# Fitting a minibinder to SsrA-binding protein

The surface of SsrA-binding protein covered by this minibinder centres on an exposed β-strand and an adjoining patch of leucine and valine side chains, bordered by polar and basic residues. The 71-residue binder lays its own short strand along the target's, while its second helix and nearby loops cover the surroundings.

Target sequence: MEIIVENRKAKFEYFILEEFEAGLVLLGSEVKSLRERKANISDAYVIERNMEMWLHNMHISEYKSATRTNHRPKRDRKLLLHKKEINKLIGQIKTTGITVIPLSVYFNNKGLAKTKIAIVKGKKLYDKRATIKQREWDREKRRISKNNF

Starting binder sequence: EDEATRLMREGRRLILERTGIEIFLGPDPDDQEYQLQALEVLIRALKKLPPSPERDDLIARMKKYIKENSQ

Predicted starting complex, target first:
Amino acid sequence: MEIIVENRKAKFEYFILEEFEAGLVLLGSEVKSLRERKANISDAYVIERNMEMWLHNMHISEYKSATRTNHRPKRDRKLLLHKKEINKLIGQIKTTGITVIPLSVYFNNKGLAKTKIAIVKGKKLYDKRATIKQREWDREKRRISKNNF
Amino acid sequence: EDEATRLMREGRRLILERTGIEIFLGPDPDDQEYQLQALEVLIRALKKLPPSPERDDLIARMKKYIKENSQ
Repeated sequence: MEIIVENRKAKFEYFILEEFEAGLVLLGSEVKSLRERKANISDAYVIERNMEMWLHNMHISEYKSATRTNHRPKRDRKLLLHKKEINKLIGQIKTTGITVIPLSVYFNNKGLAKTKIAIVKGKKLYDKRATIKQREWDREKRRISKNNF
Repeated sequence: EDEATRLMREGRRLILERTGIEIFLGPDPDDQEYQLQALEVLIRALKKLPPSPERDDLIARMKKYIKENSQ
């Protein structure tokens, strides 16, 4: 297992309620940048779209030696999860004071890109809950008002 | 090699040939649910290519596999 990036602050900001391993769908240029550890998950979180889980706000730097198409550094990245896990996460994301965040990104012993995600609760529940609720409402309004590509 | 792995390789190859974009999927070959979701990702990417018999045949085979292996 090769750990690429960790959210080391998560344990200080949140109570970790439950952890899951998810597959991560990447582009070739992103894999190359991850191997160089040029990524950041400090502000990343999991969102729901049409019963699917996506990793939002993860930054992967462009790969400078790419001879073809590079990637958008903050593009949303699909997570691969079992149906039971997806159903649980959808229910939890709707709960006030709860969010889902990545704790780490790694390559497993088979060379597959994985992320450990967690259902978490903010340690300053009042402030955290209000902020998360507002972000989810604002994001939902933008998603509804735009054609999703 | 199983059918899901072959379909994923075929989809990734066609997308790479037509766009220069390599899609790196993280499903464990032994995890069918992850493989089915990976195939859905590839179908969406394939649908962005100009229509062609090769593209349409591959999408149809992927959809058939997903249907036969979903609950």

All structures and binding effects here are computed and would need confirming by experiment. Each variant is built from and compared with the reference, the best design so far, which is initially the starting binder.

## L16Y

Binder L16, in the first helix, only grazes target R68. With L16Y present, the binder's predicted hold on the target stays about the same. Tyrosine makes equally marginal contact, so its ring probably adds little. The change is not kept.

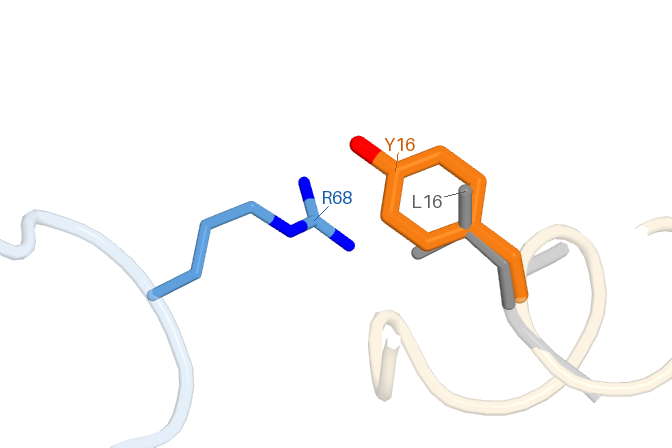
L16Y beside target R68, with the old side chain gray, the new one orange and the target residue blue. Here and below, any dashes link polar atoms that lie close in one sampled model; the description keeps to bonds found in a majority of the models.

## I21Q+K48M

Binder loop residue I21 rests against target T69, and K48, in the second helix, against target F149. Set against the reference, the I21Q+K48M variant is predicted to bind tighter. Q21 keeps the T69 contact, reaches target L27 and hydrogen-bonds to the backbone of target T69 and N70, while M48 makes no lasting contact. An amide suits exposed loop backbone and plausibly explains the gain, although neither change is tested alone. This variant becomes the reference.

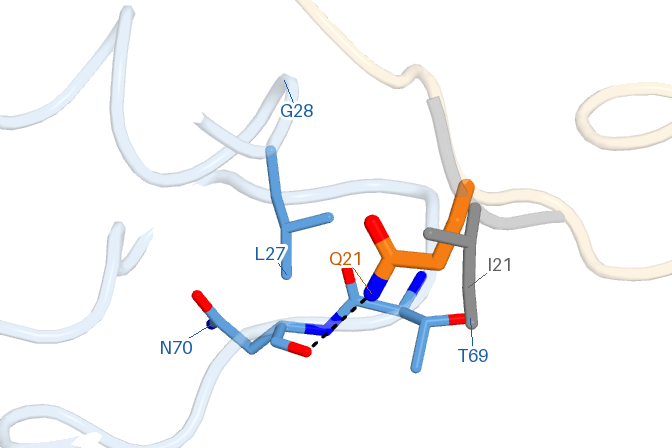
I21Q with target L27, G28, T69 and N70.

## Q21K+D30E

Binder Q21 bonds to the target loop, whereas loop residue D30 merely brushes target K110. When Q21K+D30E is introduced, the modelled complex is far weaker. K21 scarcely reaches target T69, and E30 has no steady partner. Losing the glutamine's bonds may outweigh new ones from binder G20 to target T69 and from binder Y34 to target L80.

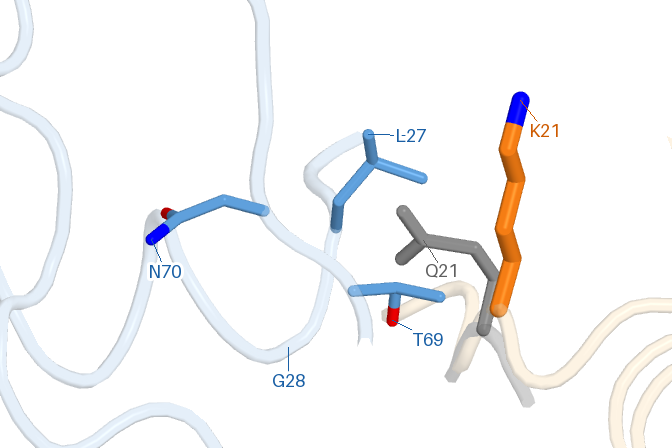
Q21K with target L27, G28, T69 and N70.

## I23V+D30T

Binder strand residue I23 lightly touches target V25, L26 and L27, and D30 skims target K110. Predicted affinity with I23V+D30T is diminished versus the reference. V23 keeps those light contacts and grazes target F149, T30 has no regular contact, and binder Q21 gains a hydrogen bond to target S29. These small shifts do not explain the loss.

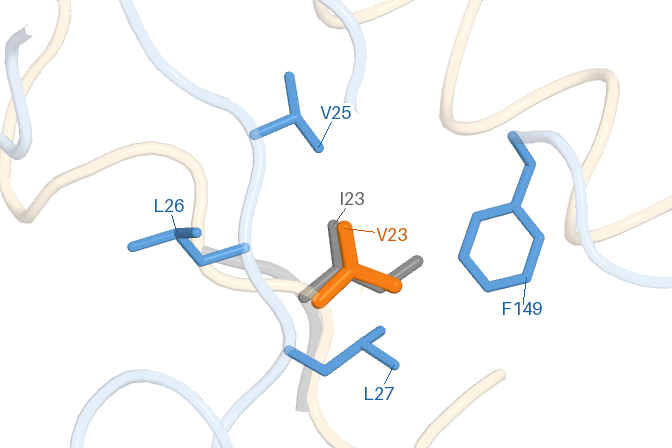
I23V with target V25, L26, L27 and F149.

## V41W

Binder V41, in the second helix, sits against target V25 and K78. With V41W in place, the binder's hold is expected to loosen. Tryptophan retains both contacts and adds target F149, and binder G26 gains a backbone hydrogen bond with target L24. Added contact is no guarantee of improvement: the bulky ring may fit this space less comfortably than valine.

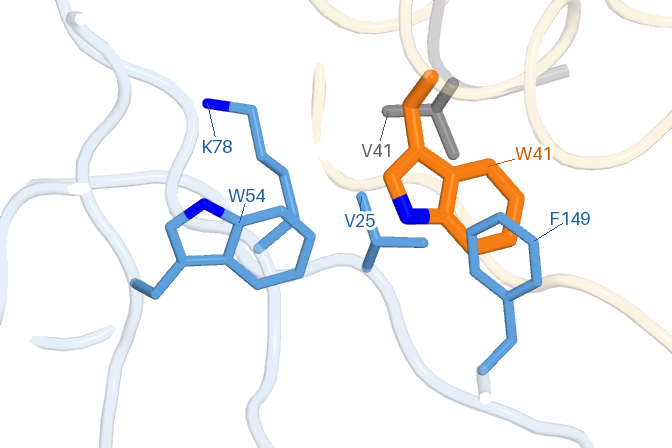
V41W with target V25, W54, K78 and F149.

## G20P

Binder G20, in the loop before the strand, makes glancing contact with target R68 and T69. Compared with the reference, the G20P variant is predicted to bind far more weakly. Proline presses against T69, but binder Q21 loses its contact with target L27. Proline's ring restricts the backbone and probably disfavors a loop shape that glycine allows.

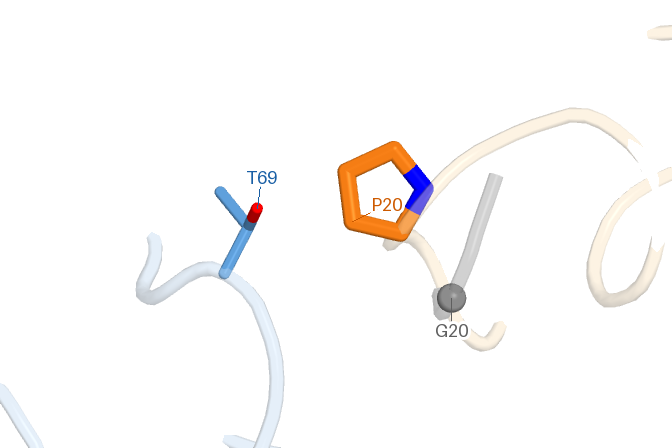
G20P beside target T69.

## P29Y+V41I

Binder loop residue P29 just reaches target L112, and V41 lies against target V25 and K78. When P29Y+V41I is introduced, the computed complex is weaker. I41 keeps valine's partners, and Y29 finds no stable contact. Binder D28 settles against target K110, but binder G26 loses its hydrogen bond to target K114. Either a loop loosened by losing proline or extra bulk at position 41 could be responsible.

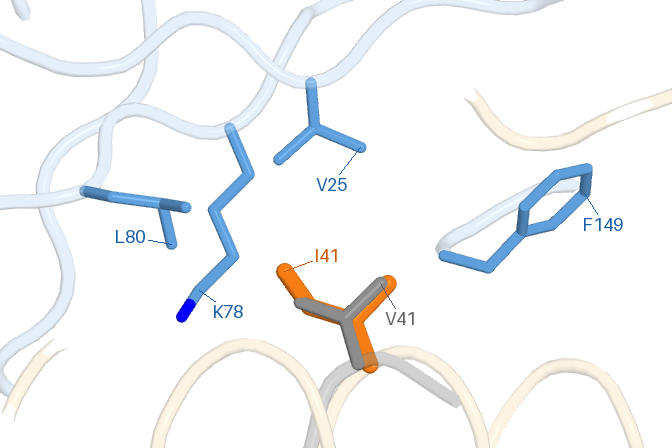
V41I with target V25, K78, L80 and F149.

## G26L+Y34T

Just past the binder strand, the G26 backbone hydrogen-bonds to target K114. Binder Y34, in the second helix, covers target L80, L81 and H82 and bonds to the backbone of target E21. Predicted affinity with G26L+Y34T is greatly diminished. L26 of the binder meets target L112 but lacks the K114 bond, and T34 retains only L80. Both the lost bonds and the reduced coverage probably contribute.

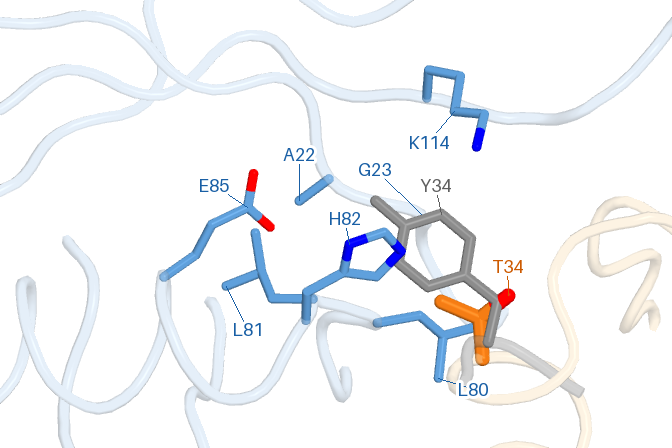
Y34T with target residues including L80, L81 and H82.

## E22R+E33R

Binder loop residue E22 pairs its backbone with target G28. E33, in the second helix, leans on target H82 and hydrogen-bonds to the backbone of target K83. With E22R+E33R present, the predicted hold loosens sharply. The binder cannot be placed reliably, so its new contacts are unknown. Turning two acids into bases may create repulsion with this site's lysines and arginine.

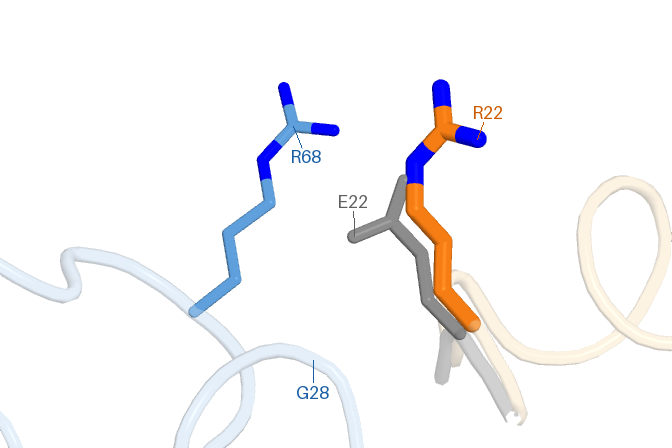
E22R with target G28 and R68.

## L16Y+G20Y

Binder L16 and G20 both skim target R68, and G20 also brushes target T69. Against the reference, the L16Y+G20Y variant is computed to bind more weakly. Y16 has no persistent contact, while the Y20 backbone hydrogen-bonds to T69. Since L16Y alone is about neutral in the starting binder, losing the flexible glycine is the likelier cause.

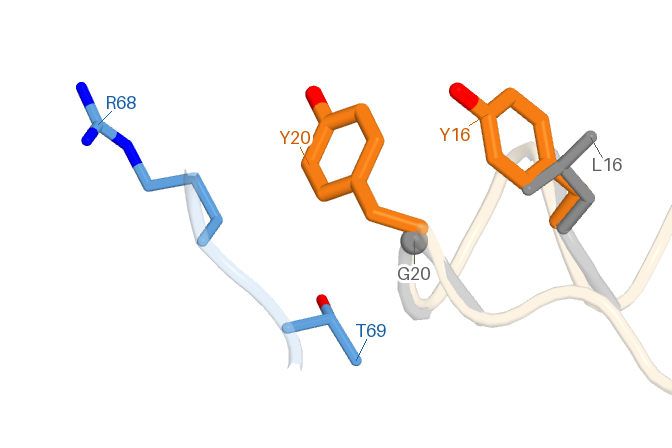
L16Y+G20Y with target R68 and T69.

## L16W

Binder L16 lies at the fringe of the interface, just touching target R68. When L16W is introduced, the complex is predicted to be about as tight as before. Tryptophan also only grazes R68, and new contacts from binder E22 to target G28 and binder V41 to target F149 bring no clear benefit. Position 16 seems too peripheral to reward a larger side chain, and leucine stays.

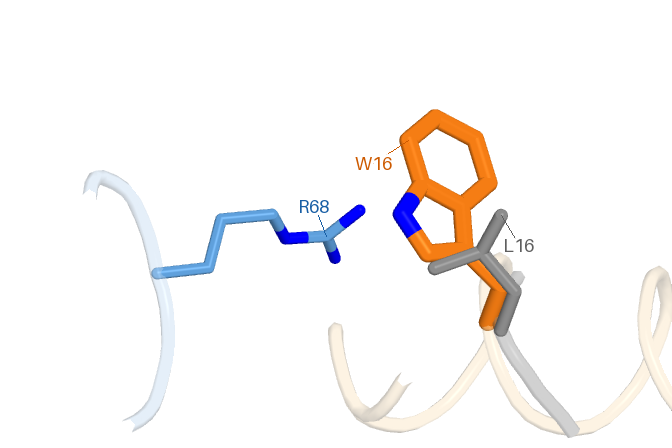
L16W beside target R68.

## E22A

Binder E22 engages target G28 through a backbone hydrogen bond. Computed affinity with E22A falls below that of the reference. Alanine preserves the bond, and binder Q21 even gains hydrogen bonds to target S29, so direct contacts do not account for the result. Glutamate's charge may provide longer-range attraction to the basic target.

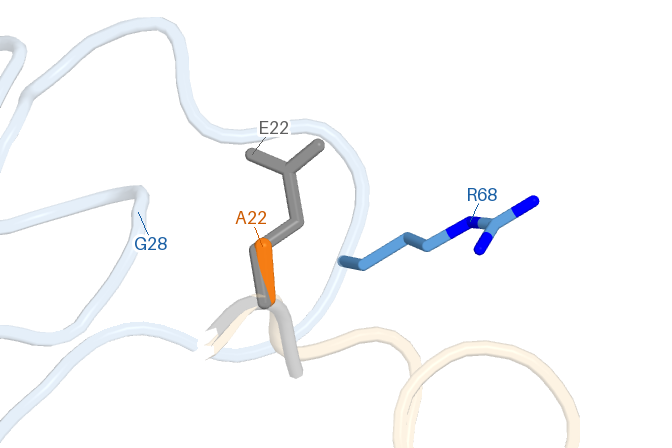
E22A with target G28 and R68.

## G26F+D31L

Binder G26 bonds to target K114, while loop residue D31 lies against target H82 and hydrogen-bonds to it. With G26F+D31L present, the hold is expected to loosen greatly. F26 contacts target L26, V31, L112 and A113, and L31 still touches H82, but both original hydrogen bonds disappear. Binder F24 also loses its packing against target L26, suggesting that the new ring competes for its space. New hydrogen bonds from binder E33 and Y34 apparently cannot compensate.

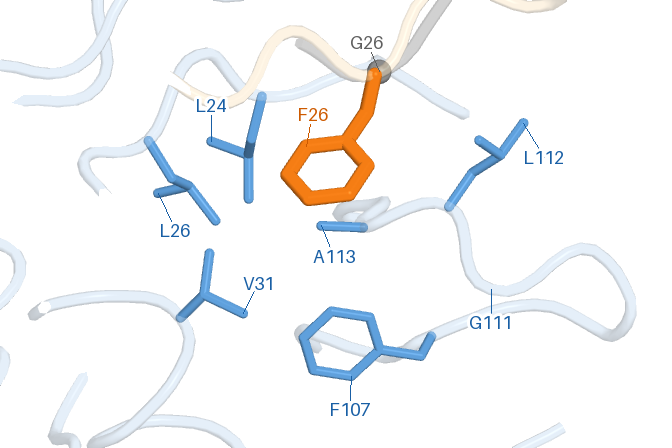
G26F with target residues including L26, V31, L112 and A113.

## I23T+E33T

Binder I23 sits loosely beside target V25, L26 and L27, and E33 engages target H82 and the K83 backbone. Relative to the reference, the I23T+E33T variant is predicted to bind far more weakly. No dependable bound arrangement emerges. Threonine may be too polar beside the hydrophobic strand, or too short and uncharged to replace glutamate.

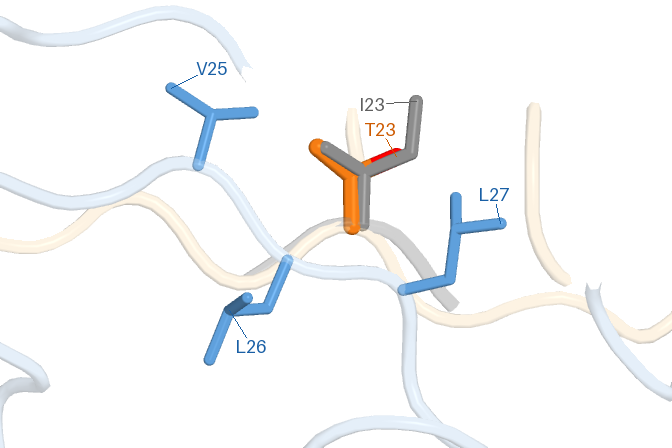
I23T with target V25, L26 and L27.

## E22F+Q37W

Binder E22 pairs with target G28, while Q37, in the second helix, touches target L80 and hydrogen-bonds to the backbone of target L81. When E22F+Q37W is introduced, the modelled complex is far weaker. Its geometry is too uncertain to assign contacts. Losing a negative charge and replacing a backbone-bonding amide with a large ring are both plausible costs.

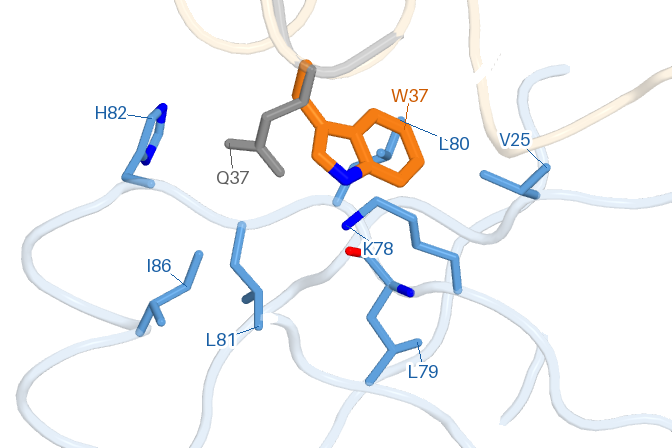
Q37W, laid onto the earlier design's pose, with target residues including K78, L80, L81 and H82.

## E22N+D30Y

Binder E22 bonds to the backbone of target G28, and D30 makes slight contact with target K110. Predicted affinity with E22N+D30Y drops far below that of the reference. The binder has no well-defined position on the target. Both changes remove an acid, so weaker electrostatic attraction is a reasonable guess.

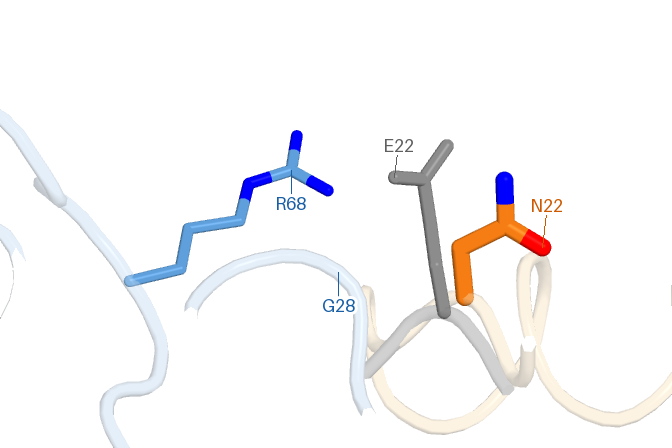
E22N with target G28 and R68.

## L25F+P27F

Binder strand residue L25 rests on target V25, and loop residue P27 on target L80. Provided L25F+P27F is present, the binder's hold is predicted to tighten. F25 spans V25 and L80, F27 also covers L80, and binder G26 gains a backbone hydrogen bond with target L24. Binder F24 and V41 give up packing against target L26 and V25, respectively. Fuller coverage of the hydrophobic patch and longer strand pairing probably outweigh those losses, though the rings' separate contributions are unknown. This variant becomes the reference.

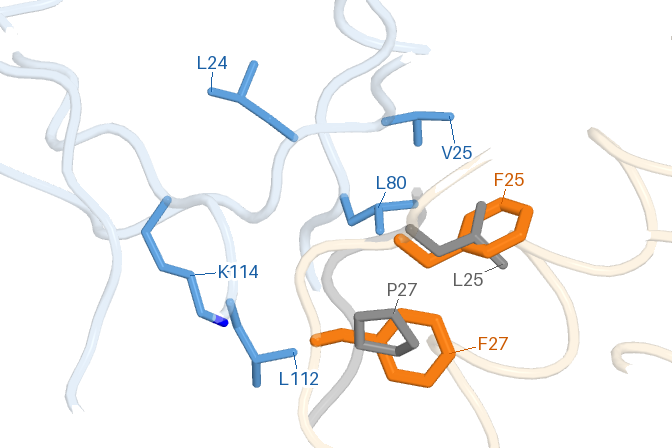
L25F+P27F with target L24, V25, L80, L112 and K114.

## Y34L

In this reference, binder Y34 lies across target L80, L81 and H82 without a hydrogen bond to the target. By comparison, the Y34L variant is predicted to bind tighter. Leucine keeps the same partners, although binder Q37 no longer rests on L80. The contacts alone do not explain the gain, but leucine may fit better near the new phenylalanines while preserving coverage that threonine lacks. The change is kept.

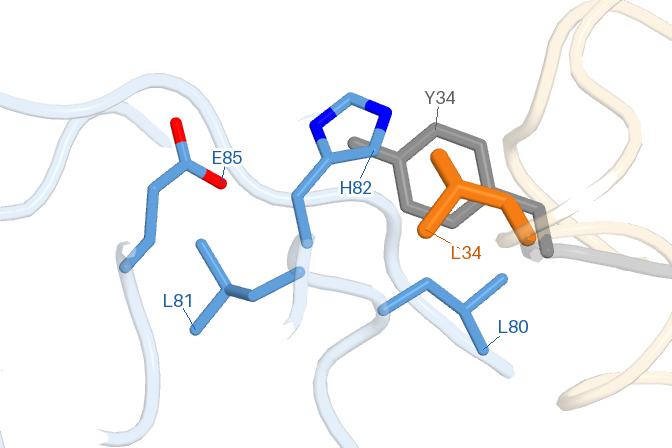
Y34L with target L80, L81, H82 and E85.

## I21Q+L25F+P27F+Y34L+K48M

The best design overall combines these changes. It is predicted to bind far more tightly than the starting binder, with a confidently modelled interface.

Final binder sequence: EDEATRLMREGRRLILERTGQEIFFGFDPDDQELQLQALEVLIRALKMLPPSPERDDLIARMKKYIKENSQ

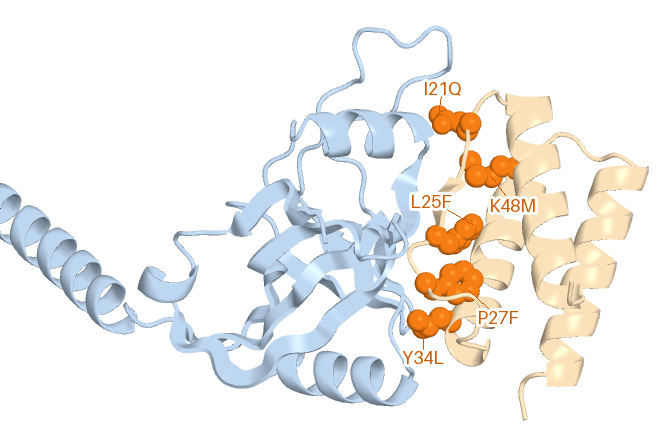
The final complex, with the target pale blue, the binder pale orange and side chains that differ from the start as orange spheres.

The predictions favor a binder that pairs backbones with the target, here through binder E22, F24 and G26 opposite target G28, L26 and L24. Hydrophobic side chains flank this pairing: binder F24 meets target V31, phenylalanines at 25 and 27 together cover target V25 and L80, and leucine at 34 spans target L80 to H82.

Around that core, the predictions favor polar side chains. Binder amides Q21 and Q37 bond to the backbone of target N70 and L81. Binder acids D28, D31 and E33 engage target K110, H82 and K83, while binder R44 forms a salt bridge with target E52. Glutamate is also preferred at binder position 22, glycine at 20 and compact valine at 41.

Larger rings at binder position 16 bring no predicted benefit. Side chains at 26, smaller residues at 23, lysine at 21, threonine at 34 and removal of the acids at 30, 31 or 33 are best avoided, with the caution that each is tested only alongside another change.